# Mutating a minibinder against xanthine phosphoribosyltransferase 2

The target is xanthine phosphoribosyltransferase 2 from Clostridium perfringens.

Target sequence: MELLKDKIKKEGRVTEDNILMVDSFLNHQMDVEFFNEVGKEFKDRFKNDQIDKILTIESTGIGLGIITAQYFDNVPVVFGKKIERLPRNKREEVFNSEVYSFTKKTIYNVVVDKKFIKPGEKILIVDDFLANACAVFGLIDVVKQAGAEVVGVGIVIEKGFQSGRAHLEDKGIRVESLVTIDKIEDGEVYFK

Starting binder sequence: MSQFDGLTIEELREKIKEKMSDRTAKKFNKATLTKDALKYLLWVGQNDSKPVLAKVFKEIVASQ

All structures and binding outcomes here are computed predictions, not laboratory measurements.

## Tyrosine 40 to serine

Tyr40, in the binder's third helix, rests against the target's Tyr100, Phe102 and Cys134. With serine there, predicted binding is down. Ser40 keeps only the Tyr100 contact and the binder sits differently, suggesting that the large ring helps set its orientation. The starting sequence remains the working design.

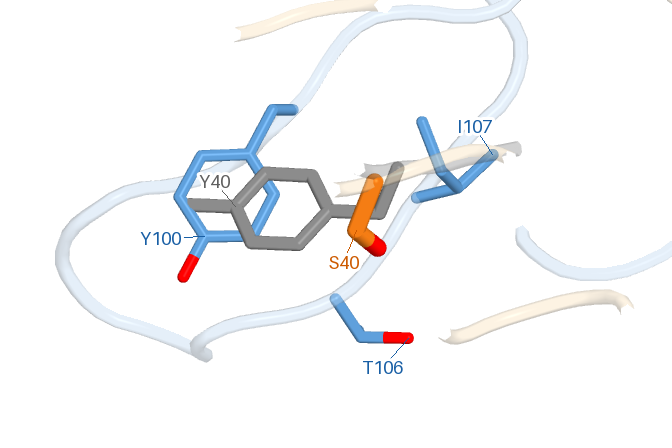
Tyrosine 40 (gray) to serine (orange), with the old binder laid onto the new pose and target Tyr100, Thr106 and Ile107 in blue. The close-ups each come from a single predicted structure, whose polar contacts are dashed; the text follows the consensus of the predictions, so the two can differ.

## Asparagine 47 to leucine

Asn47, in helix 3, hydrogen bonds through its backbone to target Lys171. Leucine is predicted to give an equivalent binder and is not kept. The bond survives, probably because it needs no particular side chain, and binder Asp48 gains a salt bridge to Lys171.

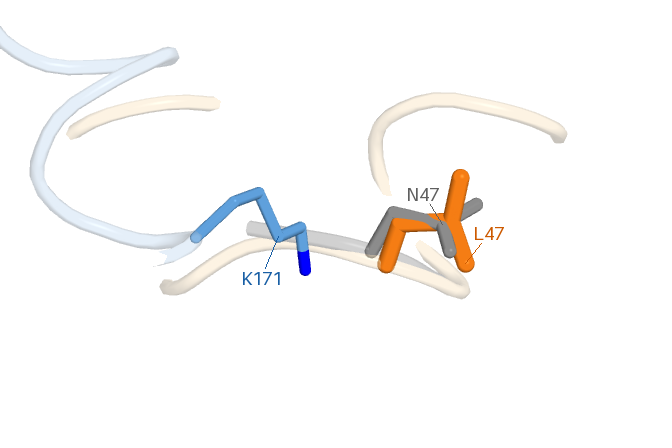
Asparagine 47 to leucine, beside target Lys171.

## Isoleucine 9 to lysine and valine 52 to isoleucine

Ile9, in helix 1, has no lasting target contact, while Val52, in helix 4, leans on target His167. This variant should bind more tightly, and it becomes the working design.

Lys9 stays off the interface, Ile52 reaches target Asp170 as well as His167, and binder Asp48 forms the salt bridge to target Lys171. That bridge brought no clear benefit in the previous variant, so isoleucine's extra carbon is a plausible explanation, although neither mutation is tested alone.

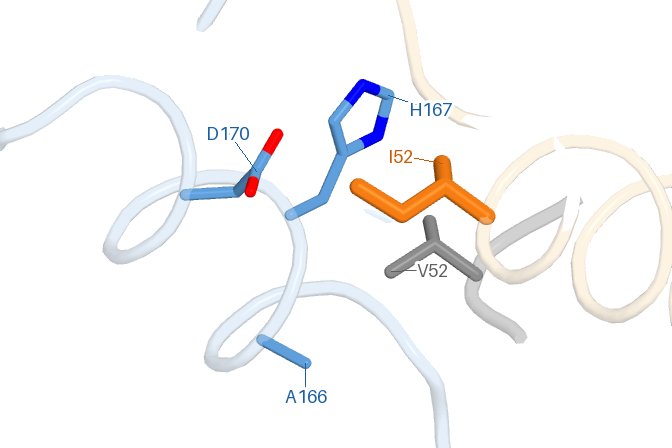
Valine 52 to isoleucine, with target Ala166, His167 and Asp170.

## Glutamate 59 to isoleucine

Glu59, in helix 4, hydrogen bonds to target Asn132 and to both the side chain and backbone of target Ser163. With isoleucine, predicted binding is sharply down, so glutamate stays. The variant cannot be placed reliably on the target. A hydrocarbon side chain cannot accept hydrogen bonds, so the mutation probably removes an anchor.

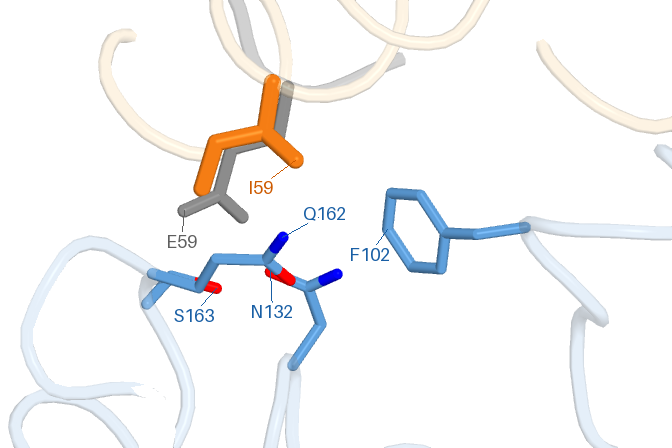
Glutamate 59 to isoleucine, with target Phe102, Asn132, Gln162 and Ser163.

## Asparagine 29 to aspartate

Asn29, in helix 2, makes no consistent contact with the target. Aspartate yields an equivalent binder in the prediction and is not adopted. It finds no partner either, so the added charge is probably too distant to matter.

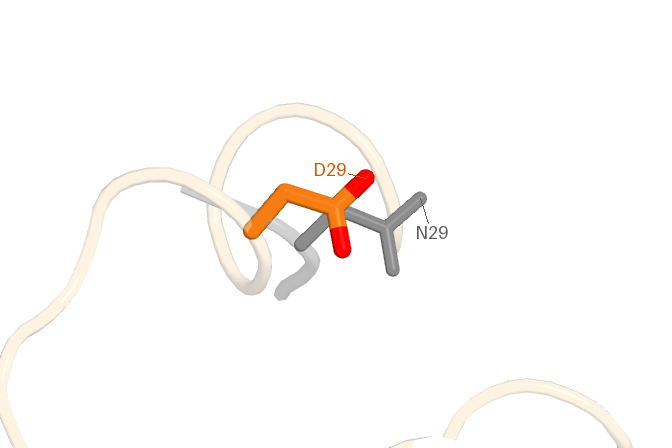
Asparagine 29 to aspartate, with no target residue near enough to draw.

## Aspartate 48 to asparagine

The binder's loop residue Asp48 touches and hydrogen bonds to target His167 and pairs with target Lys171, while lying near the like charge of target Asp170. The asparagine variant should bind less tightly and is set aside. Asn48 only grazes Lys171. It may retain aspartate's bulk without the interactions that compensate for that bulk.

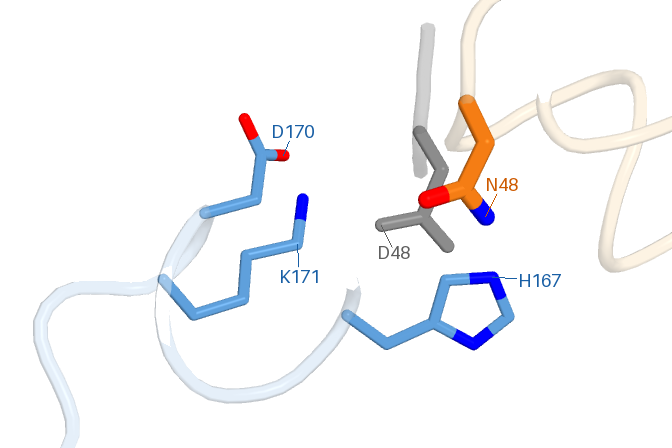
Aspartate 48 to asparagine, with target His167, Asp170 and Lys171.

## Threonine 34 to methionine

Thr34, in the loop before helix 3, brushes target Lys105. With methionine, computed binding falls steeply, and the mutation is dropped. No dependable bound arrangement emerges, so there are no contacts to interpret. A long, nonpolar side chain may fit this spot poorly.

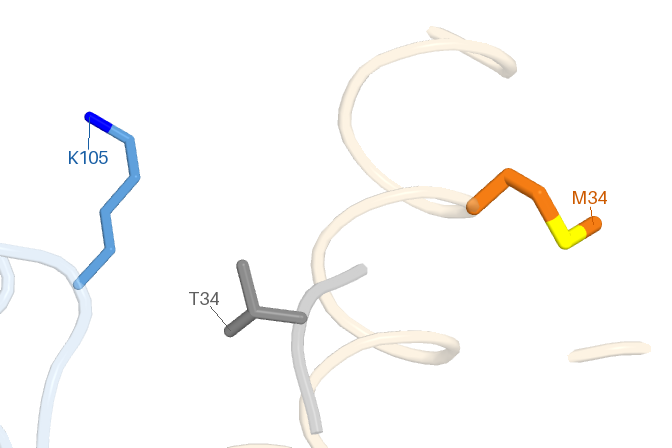
Threonine 34 to methionine near target Lys105, with the variant laid onto the earlier design's pose.

## Threonine 34 to asparagine

The same threonine, with its light touch on target Lys105, now becomes asparagine. This makes a better predicted binder, and Asn34 joins the working design. It hydrogen bonds to the backbone of Lys105, suggesting that a short amide has the reach and polarity to secure this loop.

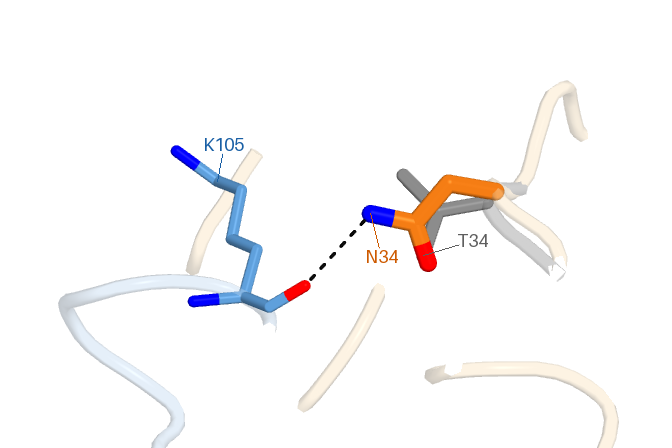
Threonine 34 to asparagine, beside target Lys105.

## Proline 51 to alanine

Pro51, in helix 4, has no regular target partner. The alanine variant should bind about as well as the working design, which keeps proline. Ala51 also stays clear of the target, and proline's rigidity seems unimportant here.

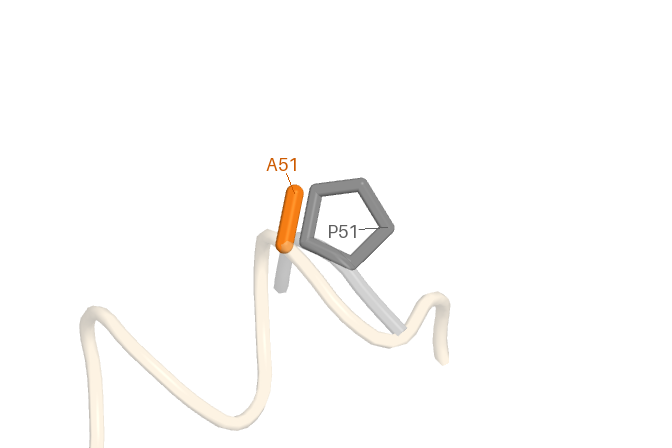
Proline 51 to alanine, with no target residue near enough to draw.

## Aspartate 36 to glycine

Asp36, in helix 3, lies against target Thr106 and Ile107 and hydrogen bonds to the Ile107 backbone. With glycine, predicted binding is far lower, so aspartate stays. Gly36 merely skims target Tyr100 and Ile107, although binder Trp43 gains contact with target Phe137. The lost bond and packing are the likely cost, and glycine may also loosen the helix.

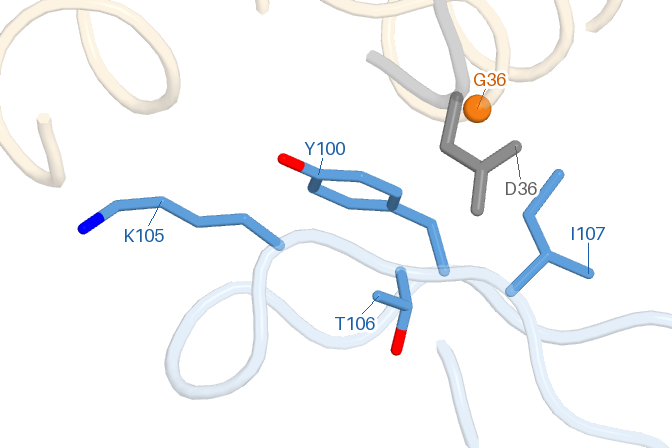
Aspartate 36 to glycine, with target Tyr100, Lys105, Thr106 and Ile107.

## Aspartate 48 to glutamate and glutamine 64 to tryptophan

Asp48 engages target His167 and Lys171, and the binder's terminal Gln64 touches target Lys105. Together the mutations make a poorer predicted binder, and neither is kept.

Glu48 retains the salt bridge and the nearby like charge of target Asp170 but loses His167. Trp64 still touches Lys105. Binder Ser63 gains contact with target Phe102, while binder Asn47 loses its bond to Lys171. A disturbed loop around position 48 may be responsible, but the two effects cannot be separated.

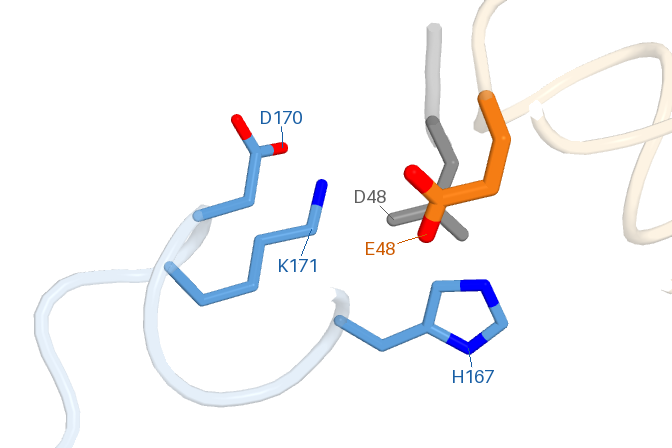
Aspartate 48 to glutamate, with target His167, Asp170 and Lys171.

## Alanine 37 to glutamine

Ala37, in helix 3, sits against target Tyr100. The glutamine variant should bind less tightly, so alanine remains. Gln37 keeps the contact and even adds a hydrogen bond to Tyr100, so the contacts do not explain the loss. Perhaps the space suits only a small residue.

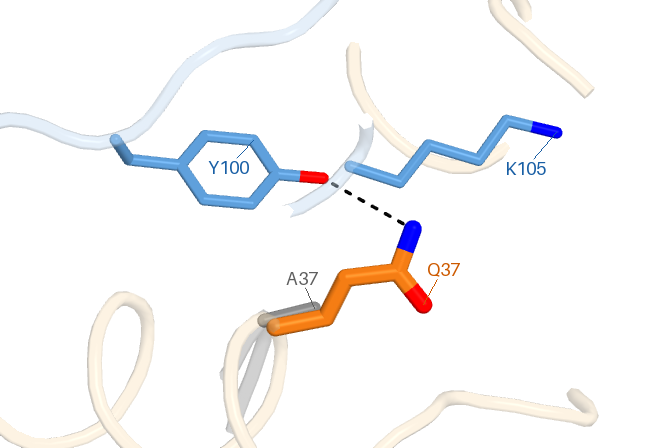
Alanine 37 to glutamine, with target Tyr100 and Lys105.

## Lysine 39 to isoleucine

Lys39, in helix 3, lies against target Ile107. With isoleucine, modelled binding is markedly down, and lysine is retained. Ile39 still meets Ile107, while binder Met1 loses contact with target Val99. These small changes do not account for so large a drop.

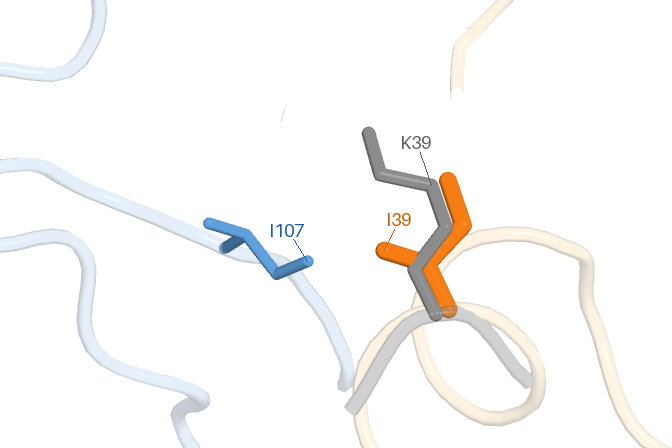
Lysine 39 to isoleucine, beside target Ile107.

## Alanine 37 to leucine and serine 63 to isoleucine

Ala37 contacts target Tyr100, while Ser63, in helix 4, lightly touches target Phe102 and Lys105. The pair makes a much poorer predicted binder and is discarded.

Leu37 stays on Tyr100, and Ile63 only grazes Phe102. Binder Asp36 and Ile52 gain contacts with target Tyr100 and Ala166, respectively. Crowding at position 37 would agree with the glutamine result, but Ile63 could also contribute.

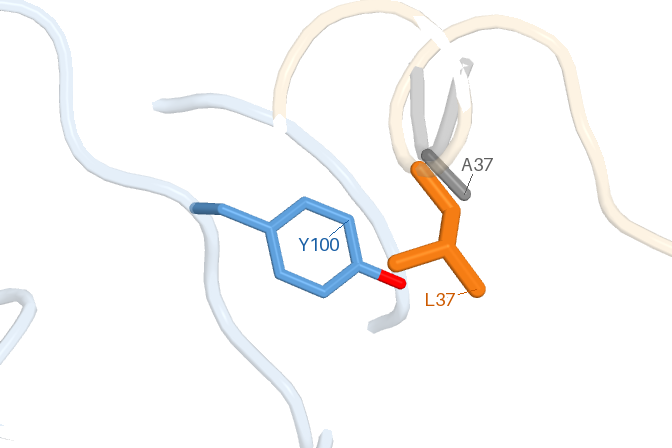
Alanine 37 to leucine, beside target Tyr100.

## Aspartate 48 to glycine

This mutation removes the loop side chain that bonds to target His167 and Lys171 and sits near target Asp170. The variant should bind more tightly, and Gly48 enters the working design.

Gly48 hardly touches His167 and Asp170, and binder Asn47 loses its bond to Lys171. However, binder Trp43 now settles against target Phe137 and His167, and binder Val44 also meets His167. A smaller, more flexible loop residue, free of charge repulsion, probably lets helix 3 pack more closely. Asparagine also removed the charge, so neutrality alone seems insufficient.

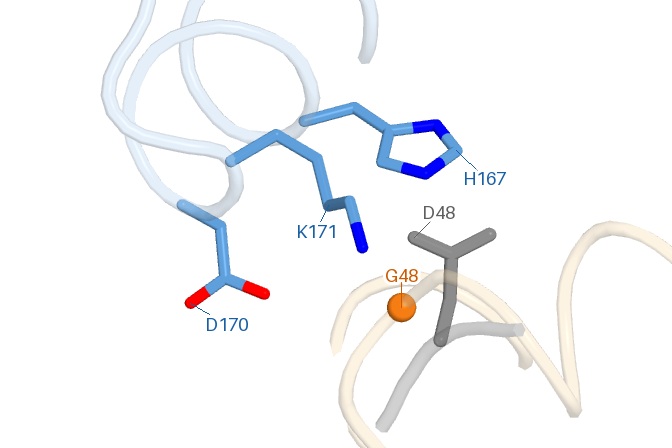
Aspartate 48 to glycine, with target His167, Asp170 and Lys171.

## Aspartate 36 to leucine and glutamate 59 to valine

Asp36 hydrogen bonds to the backbone of target Ile107, and Glu59 to target Asn132 and Ser163. With both replaced, predicted binding drops heavily, so both acids stay. The variant has no reliable placement. Neither new side chain can make those bonds, a likely cause that fits the earlier single mutations at both positions.

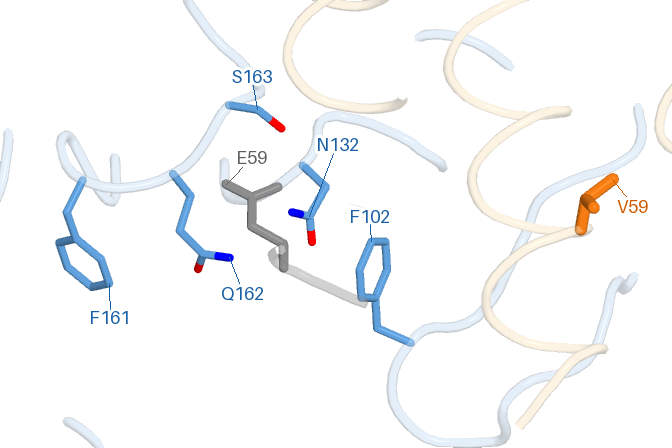
Glutamate 59 to valine, laid onto the earlier design's pose, with target Phe102, Asn132, Phe161, Gln162 and Ser163.

## Tryptophan 43 to glutamine

Trp43, in helix 3, rests on target Phe137 and His167. Glutamine is expected to make a poorer binder and is not kept. Gln43 holds no stable contact, suggesting that the broad indole ring is needed to span the two target rings.

Elsewhere, binder Asn47 switches its backbone bond from target His167 to Lys171, binder Ile52 gains target Ala166, and binder Lys55 loses a hydrogen bond to the backbone of target Phe161.

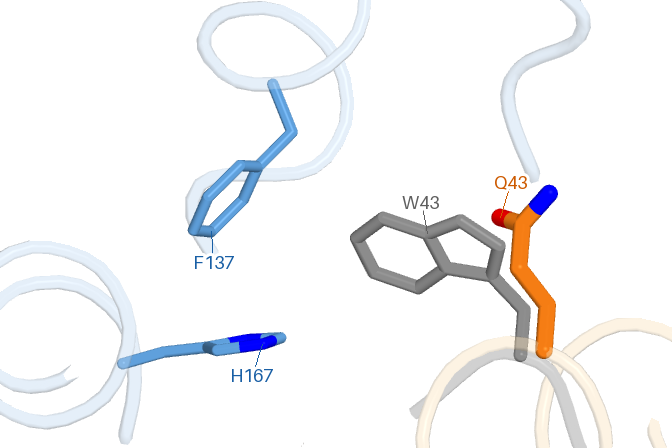
Tryptophan 43 to glutamine, with target Phe137 and His167.

## Valine 44 to serine and valine 56 to methionine

Val44, in helix 3, presses on target His167, while Val56, in helix 4, skims target Phe102 and Ser163. This variant should bind far less tightly, and both valines stay.

Ser44 scarcely reaches His167, which Met56 now contacts. Binder Asn47 loses its bond to His167, and binder Lys55 loses its hold on target Phe161 and Gln162, although binder Asp36 and Ile52 pick up target Tyr100 and Ala166. Shrinking one residue while enlarging the other may shift the helices, but each mutation's share is unknown.

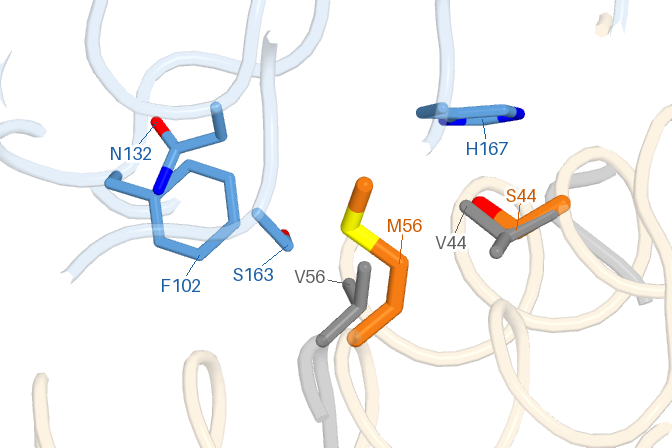
Valine 44 to serine and valine 56 to methionine, with target Phe102, Asn132, Ser163 and His167.

## The final design

The best design carries isoleucine 9 to lysine, threonine 34 to asparagine, aspartate 48 to glycine and valine 52 to isoleucine. It is predicted to bind far better than the start, and its interface is modelled with confidence.

Final binder sequence: MSQFDGLTKEELREKIKEKMSDRTAKKFNKATLNKDALKYLLWVGQNGSKPILAKVFKEIVASQ

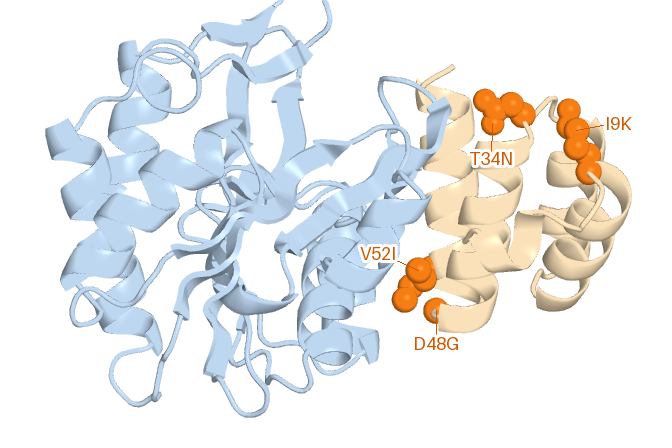
The whole final complex, with the target pale blue, the binder pale orange and side chains that differ from the start as orange spheres.

## What this target wants from a binder

Along the target's strands, the predictions favor short polar side chains that hydrogen bond to its backbone: binder Asn34 to Lys105 and binder Asp36 to Ile107. Nearby they favor a small Ala37 against target Tyr100, Lys39 against target Ile107, and an aromatic Tyr40 across target Tyr100, Phe102 and Cys134.

Toward the target's helices, they favor binder Glu59 as a hydrogen bond acceptor for target Asn132 and Ser163. Around target His167, they favor nonpolar packing by binder Trp43 and probably Val44 and Ile52, with glycine in the loop at position 48. Binder Met1, Ser2, Lys55 and Ile60 also make contacts, but their preferences are untested.

The predictions argue against trading the hydrogen bonding side chains at 36 and 59 for hydrocarbons, removing the rings at 40 and 43, enlarging position 37, or placing methionine at 34 or isoleucine at 39. The changes tried away from the interface, at 29 and 51, make little predicted difference.